User: The target is Antirestriction protein: MVDTLSPVVTATKLTGHSRMCAIPRYFSAYMGAVEPAIYSVMGEWCGDYTGAYWHFFKLSNGGFFMAPDLQEPIELQNVQNYASEKVSQEAAGIALCLVAYNRLVWKYRDPVFDSAFHKLREYALEHREMESIFRLID

The starting binder is: MSEREERRRREREEMEERFREAYEKAKEEYPEAGVTYEEVEKRFFAALEVAISRDGEFGFSSFSESEIIALVLVIIEDMLEEQ

Structure prediction before any mutation:
Amino acid sequence: MVDTLSPVVTATKLTGHSRMCAIPRYFSAYMGAVEPAIYSVMGEWCGDYTGAYWHFFKLSNGGFFMAPDLQEPIELQNVQNYASEKVSQEAAGIALCLVAYNRLVWKYRDPVFDSAFHKLREYALEHREMESIFRLID
Amino acid sequence: MSEREERRRREREEMEERFREAYEKAKEEYPEAGVTYEEVEKRFFAALEVAISRDGEFGFSSFSESEIIALVLVIIEDMLEEQ
Repeated sequence: MVDTLSPVVTATKLTGHSRMCAIPRYFSAYMGAVEPAIYSVMGEWCGDYTGAYWHFFKLSNGGFFMAPDLQEPIELQNVQNYASEKVSQEAAGIALCLVAYNRLVWKYRDPVFDSAFHKLREYALEHREMESIFRLID
Repeated sequence: MSEREERRRREREEMEERFREAYEKAKEEYPEAGVTYEEVEKRFFAALEVAISRDGEFGFSSFSESEIIALVLVIIEDMLEEQ
């Protein structure tokens, strides 16, 4: 028997004031470290990356991710596990942020990054590109 | 007082001035808010000190003015939600 009131994690694009305040809202004073960590993973996985606008998303479970505004499909190759995937902007952002949050967990040892990781992982498990996301981050 | 401690103190004092300017800008968006300068300042520096204590390469100079303003806004908004 399935509980019909169980929440489905949804993503909402942030604009204006909510976008401006998103990173400090989710990461407090670590705000200066978060975007560079994500850009670093993107640079490692996409040799042609020279910068982009990034869409910010809040998750209904309290999570956050950002996704590159690049022409789809976005080709990513994880240099550590050799996974190669062509993905949407959202799937790229999810995979990149999961890796970045994990690196930040080990760098700062602050639960904020572990919480961010798990909340985004909940969304990733429901995503239509789940298999590509999890192959990339494995 | 060591050179490192003196440098940290000077950087803290510089950030206090930067915070004042950011608070004034952020308060313009919430002119009727029942927050005090001292309470917002306390929360701001508590947050920065946590990050700095966990990374020796992180310092008060690591933050841009736009980041400081956004953090102050978030703090004020959190305080208003607590009321």

The structures and binding outcomes here are all predictions, with no affinity measurements behind them.

Binder loop residue Phe58 rests against target Gly32. What is the expected effect of F58N?

Expert: It is expected to enhance binding, so this mutant becomes the working design. Asn58 makes no lasting target contact, which leaves the gain unexplained.

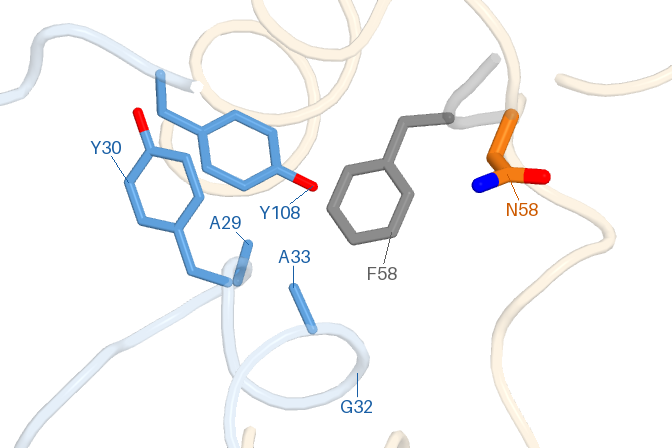
F58N near target Tyr30, Gly32 and Tyr108, with the old side chain gray, the new one orange and target residues blue. Here and below, any dashes link polar atoms that lie close in one sampled model; some don't hold up in repeat predictions, and the text doesn't count them.

User: Val74, in binder helix 3, sits against target Cys21, Pro24 and Arg25. True or false: V74I weakens binding.

Expert: True, predicted binding is far weaker, and the complex can no longer be modelled reliably. The space may be too snug for an extra carbon.

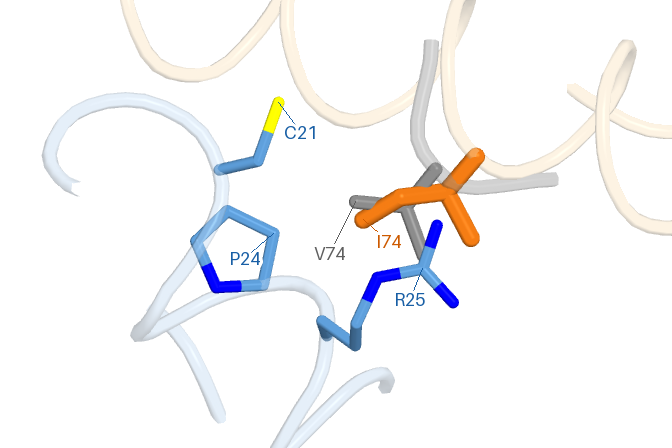
V74I with target Cys21, Pro24 and Arg25.

User: Glu77, on the same helix, forms a salt bridge with target Arg25. Is E77R beneficial, detrimental or neutral?

Expert: Strongly detrimental in the prediction, with no dependable binding arrangement. Reversing the charge probably turns attraction to Arg25 into repulsion.

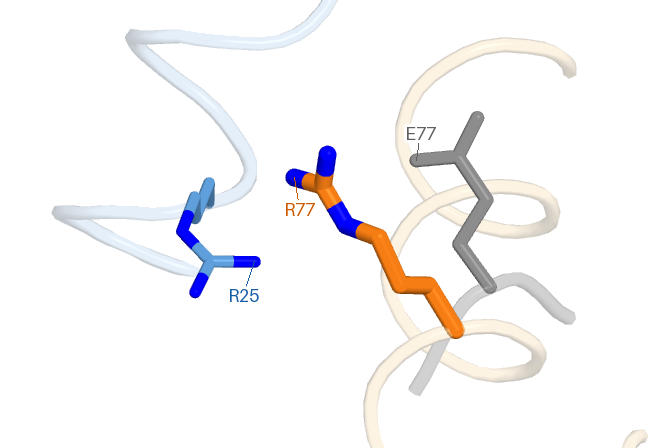
E77R with target Arg25.

User: Ala47, in binder helix 2, grazes target Ser28 and Ala29. Leu71, in helix 3, touches both, plus target Pro24 and Met31. Does A47M/L71F make the binder stick better?

Expert: No, modelled binding gets worse. Met47 presses against Ser28 and Ala29, while Phe71 keeps only Pro24 and Met31. Binder Leu48, Ala51 and Glu67 also lose contacts. Crowding is plausible, but neither mutation can be blamed individually.

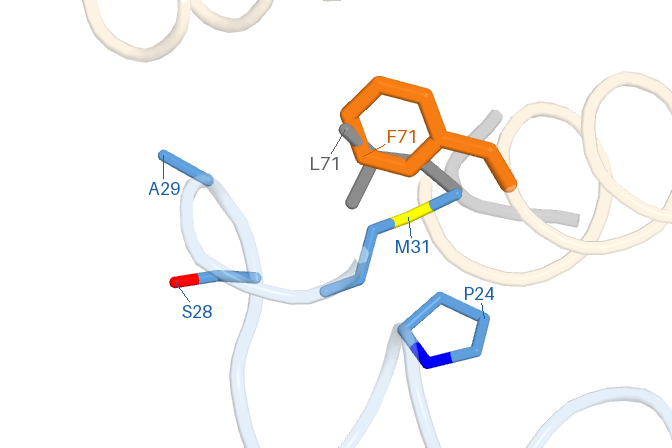
L71F with target Pro24, Ser28, Ala29 and Met31.

User: In which direction does L71E, replacing that same leucine, push binding?

Expert: Sharply downward, by prediction, and no credible complex emerges. Burying a charge against this largely nonpolar patch is likely costly.

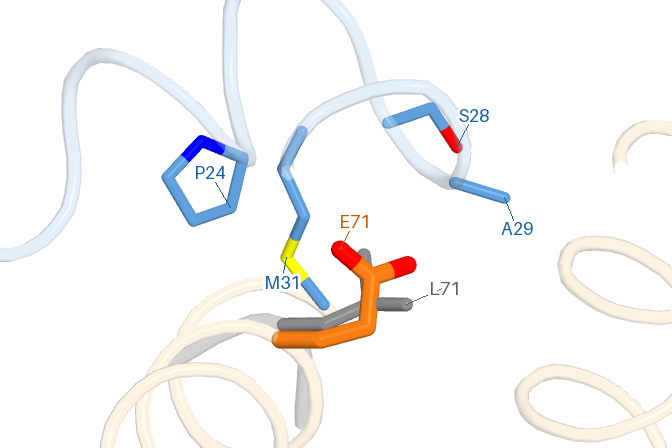
L71E with target Pro24, Ser28, Ala29 and Met31.

User: Should A47S, at the alanine skimming target Ser28 and Ala29, bind worse than the working design?

Expert: Yes, it is predicted to bind worse, although Ser47 hydrogen-bonds to Ser28. That bond may not repay the cost of stripping water from the hydroxyl.

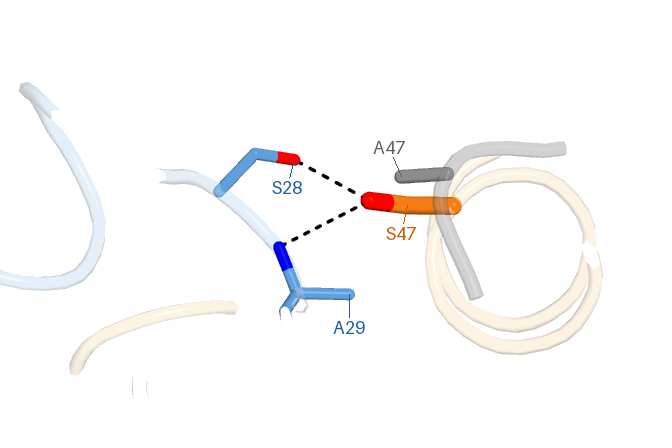
A47S with target Ser28 and Ala29.

User: Binder Glu67, in helix 3, lies against target Met31, which Leu71 also touches. What should E67Q/L71F do?

Expert: It is expected to enhance binding and becomes the working design. Gln67 stays on Met31, and Phe71 covers Pro24, Ser28, Ala29 and Met31. Binder Arg54 gains contact with target Tyr108, and binder Phe63 with target Gly32. A neutral amide and a broad ring may suit this nonpolar surface, though their contributions cannot be separated.

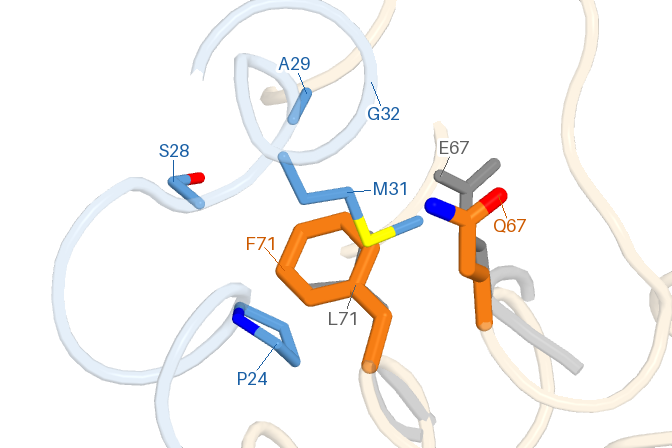
E67Q/L71F with target Pro24, Ser28, Ala29 and Met31.

User: Leu73, in binder helix 3, touches target Cys21. True or false: L73V weakens binding.

Expert: False; computed binding hardly shifts, and Leu73 stays. Valine still reaches Cys21, which may be enough here, although binder Arg54 loses its contact with target Tyr108.

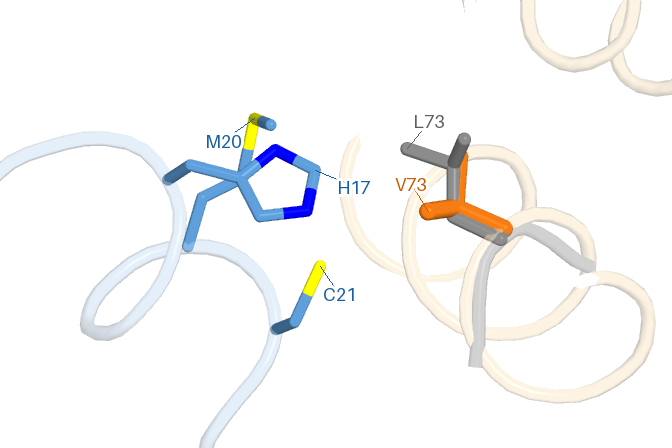
L73V with target His17, Met20 and Cys21.

User: Binder Gln67 leans on target Met31. Which label fits Q67W: beneficial, detrimental or neutral?

Expert: Detrimental, as modelled. Trp67 adds target Ile23 and Pro24, but helix 2 trades contacts: Val50 and Arg54 gain some, Leu48 and Ala51 lose some, and Arg54's salt bridge to target Asp110 breaks. The rigid ring may shift how the binder sits.

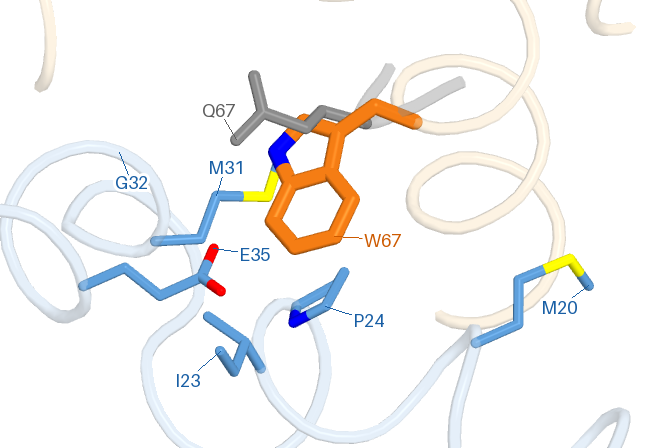
Q67W with target Ile23, Pro24 and Met31.

User: In binder helix 2, Leu48 touches target Ala29 and Asp55 touches target Tyr108. Does L48F/D55Q improve binding?

Expert: No, predicted binding worsens. Gln55 reaches target Tyr30 as well as Tyr108, but Phe48 only brushes Ala29. Poorer packing there could be responsible, though neither mutation is tested alone.

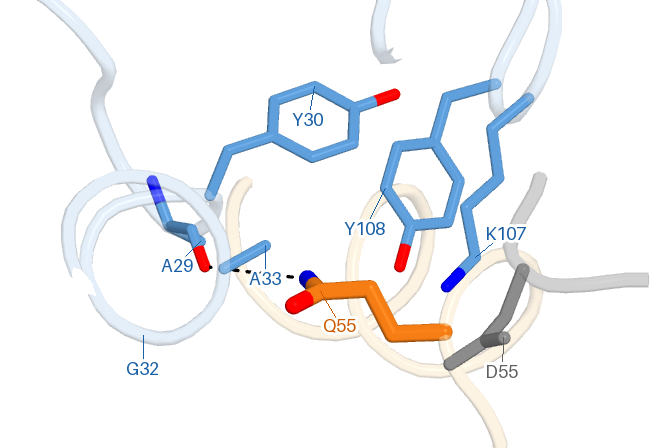
D55Q with target Tyr30 and Tyr108.

User: Back at the glutamine beside target Met31, which way does Q67R push binding?

Expert: Essentially nowhere in the prediction, so Gln67 stays. Arg67 leaves Met31 for target Ile23 and Pro24 and forms a salt bridge with target Glu35. Binder Ala47, Val50 and Phe60 gain contacts while Leu48 and Ala51 lose theirs, so the changes may cancel.

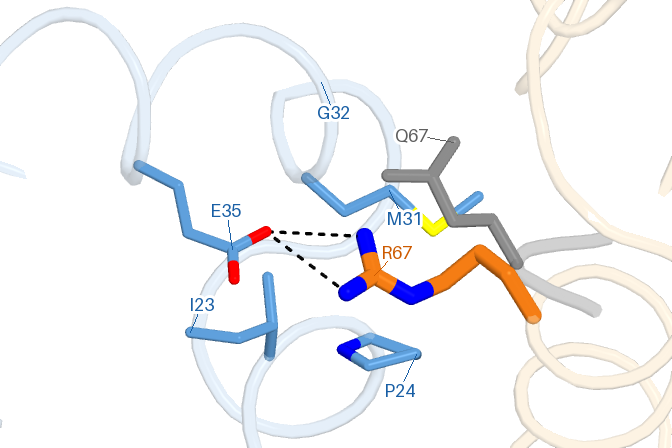
Q67R with target Ile23, Pro24, Met31 and Glu35.

User: Ala70, in binder helix 3, nestles against target Met20 and Cys21. Should A70G bind worse than the working design?

Expert: Yes, weaker binding is predicted. Gly70 only skims Met20, Cys21 and Pro24, and a new hydrogen bond from binder Glu29 to target His17 does not compensate. Losing the methyl probably leaves a gap and loosens the helix.

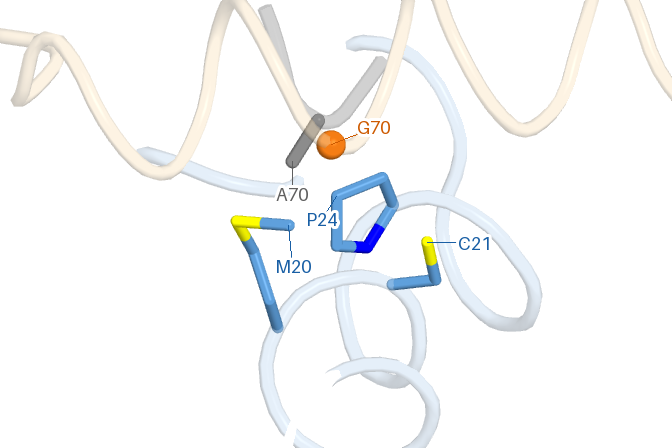
A70G with target Met20, Cys21 and Pro24.

User: Arg54, in binder helix 2, lies against target Tyr108 and forms a salt bridge with target Asp110. What is the expected effect of R54F?

Expert: It is expected to diminish binding. Phe54 keeps Tyr108 but loses Asp110, suggesting that packing cannot replace the charge pair.

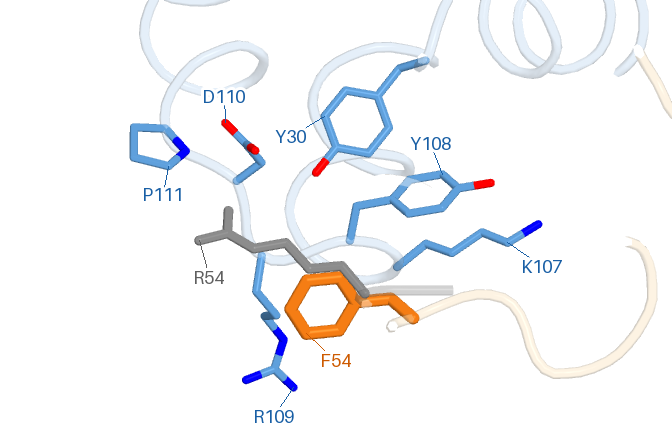
R54F with target Tyr108, Arg109 and Asp110.

User: True or false: V74L, at the valine facing target Cys21, Pro24 and Arg25, weakens binding.

Expert: True, modelled binding is much weaker. Leu74 keeps those neighbors and binder Ala70 gains Pro24, but binder Leu73 leaves Cys21, and binder Glu77 loses its hydrogen bond to target His17 and its salt bridge to Arg25. As with isoleucine, extra bulk seems not to fit.

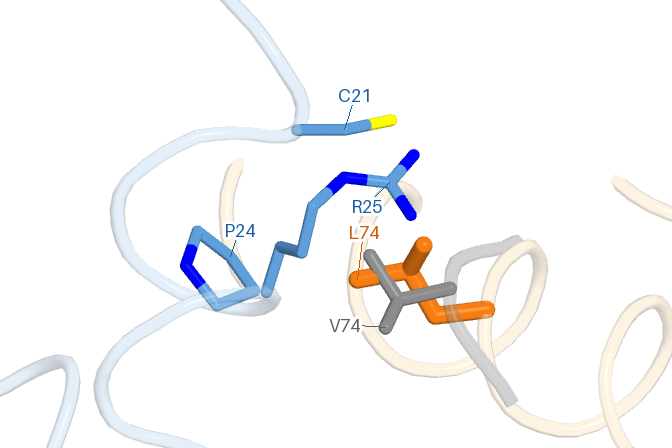
V74L with target Cys21, Pro24 and Arg25.

User: Binder loop residue Ser62 has no persistent target contact. Is S62D beneficial, detrimental or neutral?

Expert: It is predicted to be beneficial and joins the working design. Asp62 also stays clear of the target, so contacts offer no explanation.

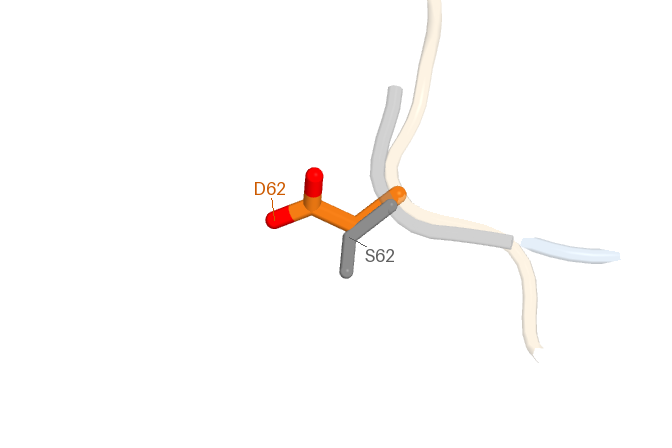
S62D, with no target residue close enough to draw.

User: Binder Arg54 touches target Tyr108, pairs with Asp110 and hydrogen-bonds to the target's Arg109 backbone. Does R54V make the binder stick better?

Expert: No, computed binding is far worse. Val54 retains only Tyr108. Like phenylalanine, it cannot supply the polar interactions, and its short reach may add to the loss.

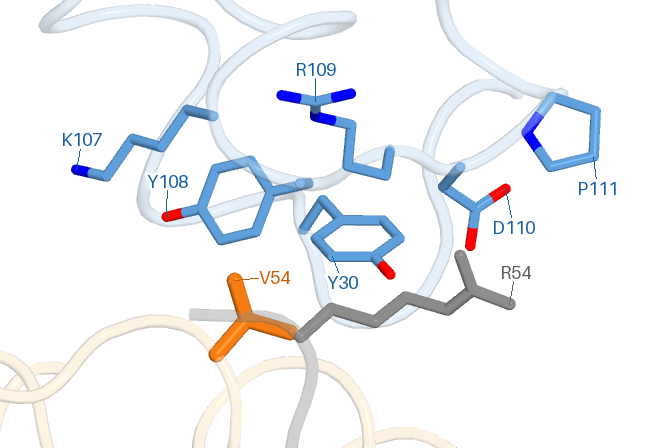
R54V with target Tyr108, Arg109 and Asp110.

User: Which design is best overall?

Expert: The one carrying F58N/S62D/E67Q/L71F, which has a confidently modelled interface and is predicted to bind far better than the start: MSEREERRRREREEMEERFREAYEKAKEEYPEAGVTYEEVEKRFFAALEVAISRDGENGFSDFSESQIIAFVLVIIEDMLEEQ

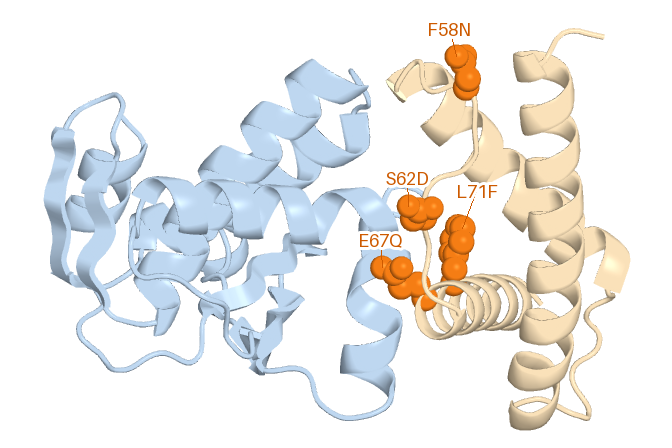
The final complex, with the target pale blue, the binder pale orange and side chains that differ from the start as orange spheres.

User: What does this target want from a binder?

Expert: The predictions favor close nonpolar packing flanked by charge pairs. On binder helix 3, that means small Ala70 against target Met20 and Cys21, Val74 against target Cys21, Pro24 and Arg25, and Phe71, together with Gln67, around target Met31. Position 73 accepts leucine or valine. Acidic Glu77 and Asp78 pair with target Arg25, though Asp78 is untested.

On helix 2, Leu48 and Ala51 cover target Ala29, and position 54 favors arginine, which reaches target Asp110 and the Arg109 backbone. In the binder's loop, Asn58 and Asp62 are favored without steady target contact.

The predictions argue against extra bulk at 74, glutamate at 71, a positive charge at 77, glycine at 70, tryptophan at 67, serine at 47 and nonpolar replacements at 54. A new contact is no guarantee of a gain, especially when existing ones are lost.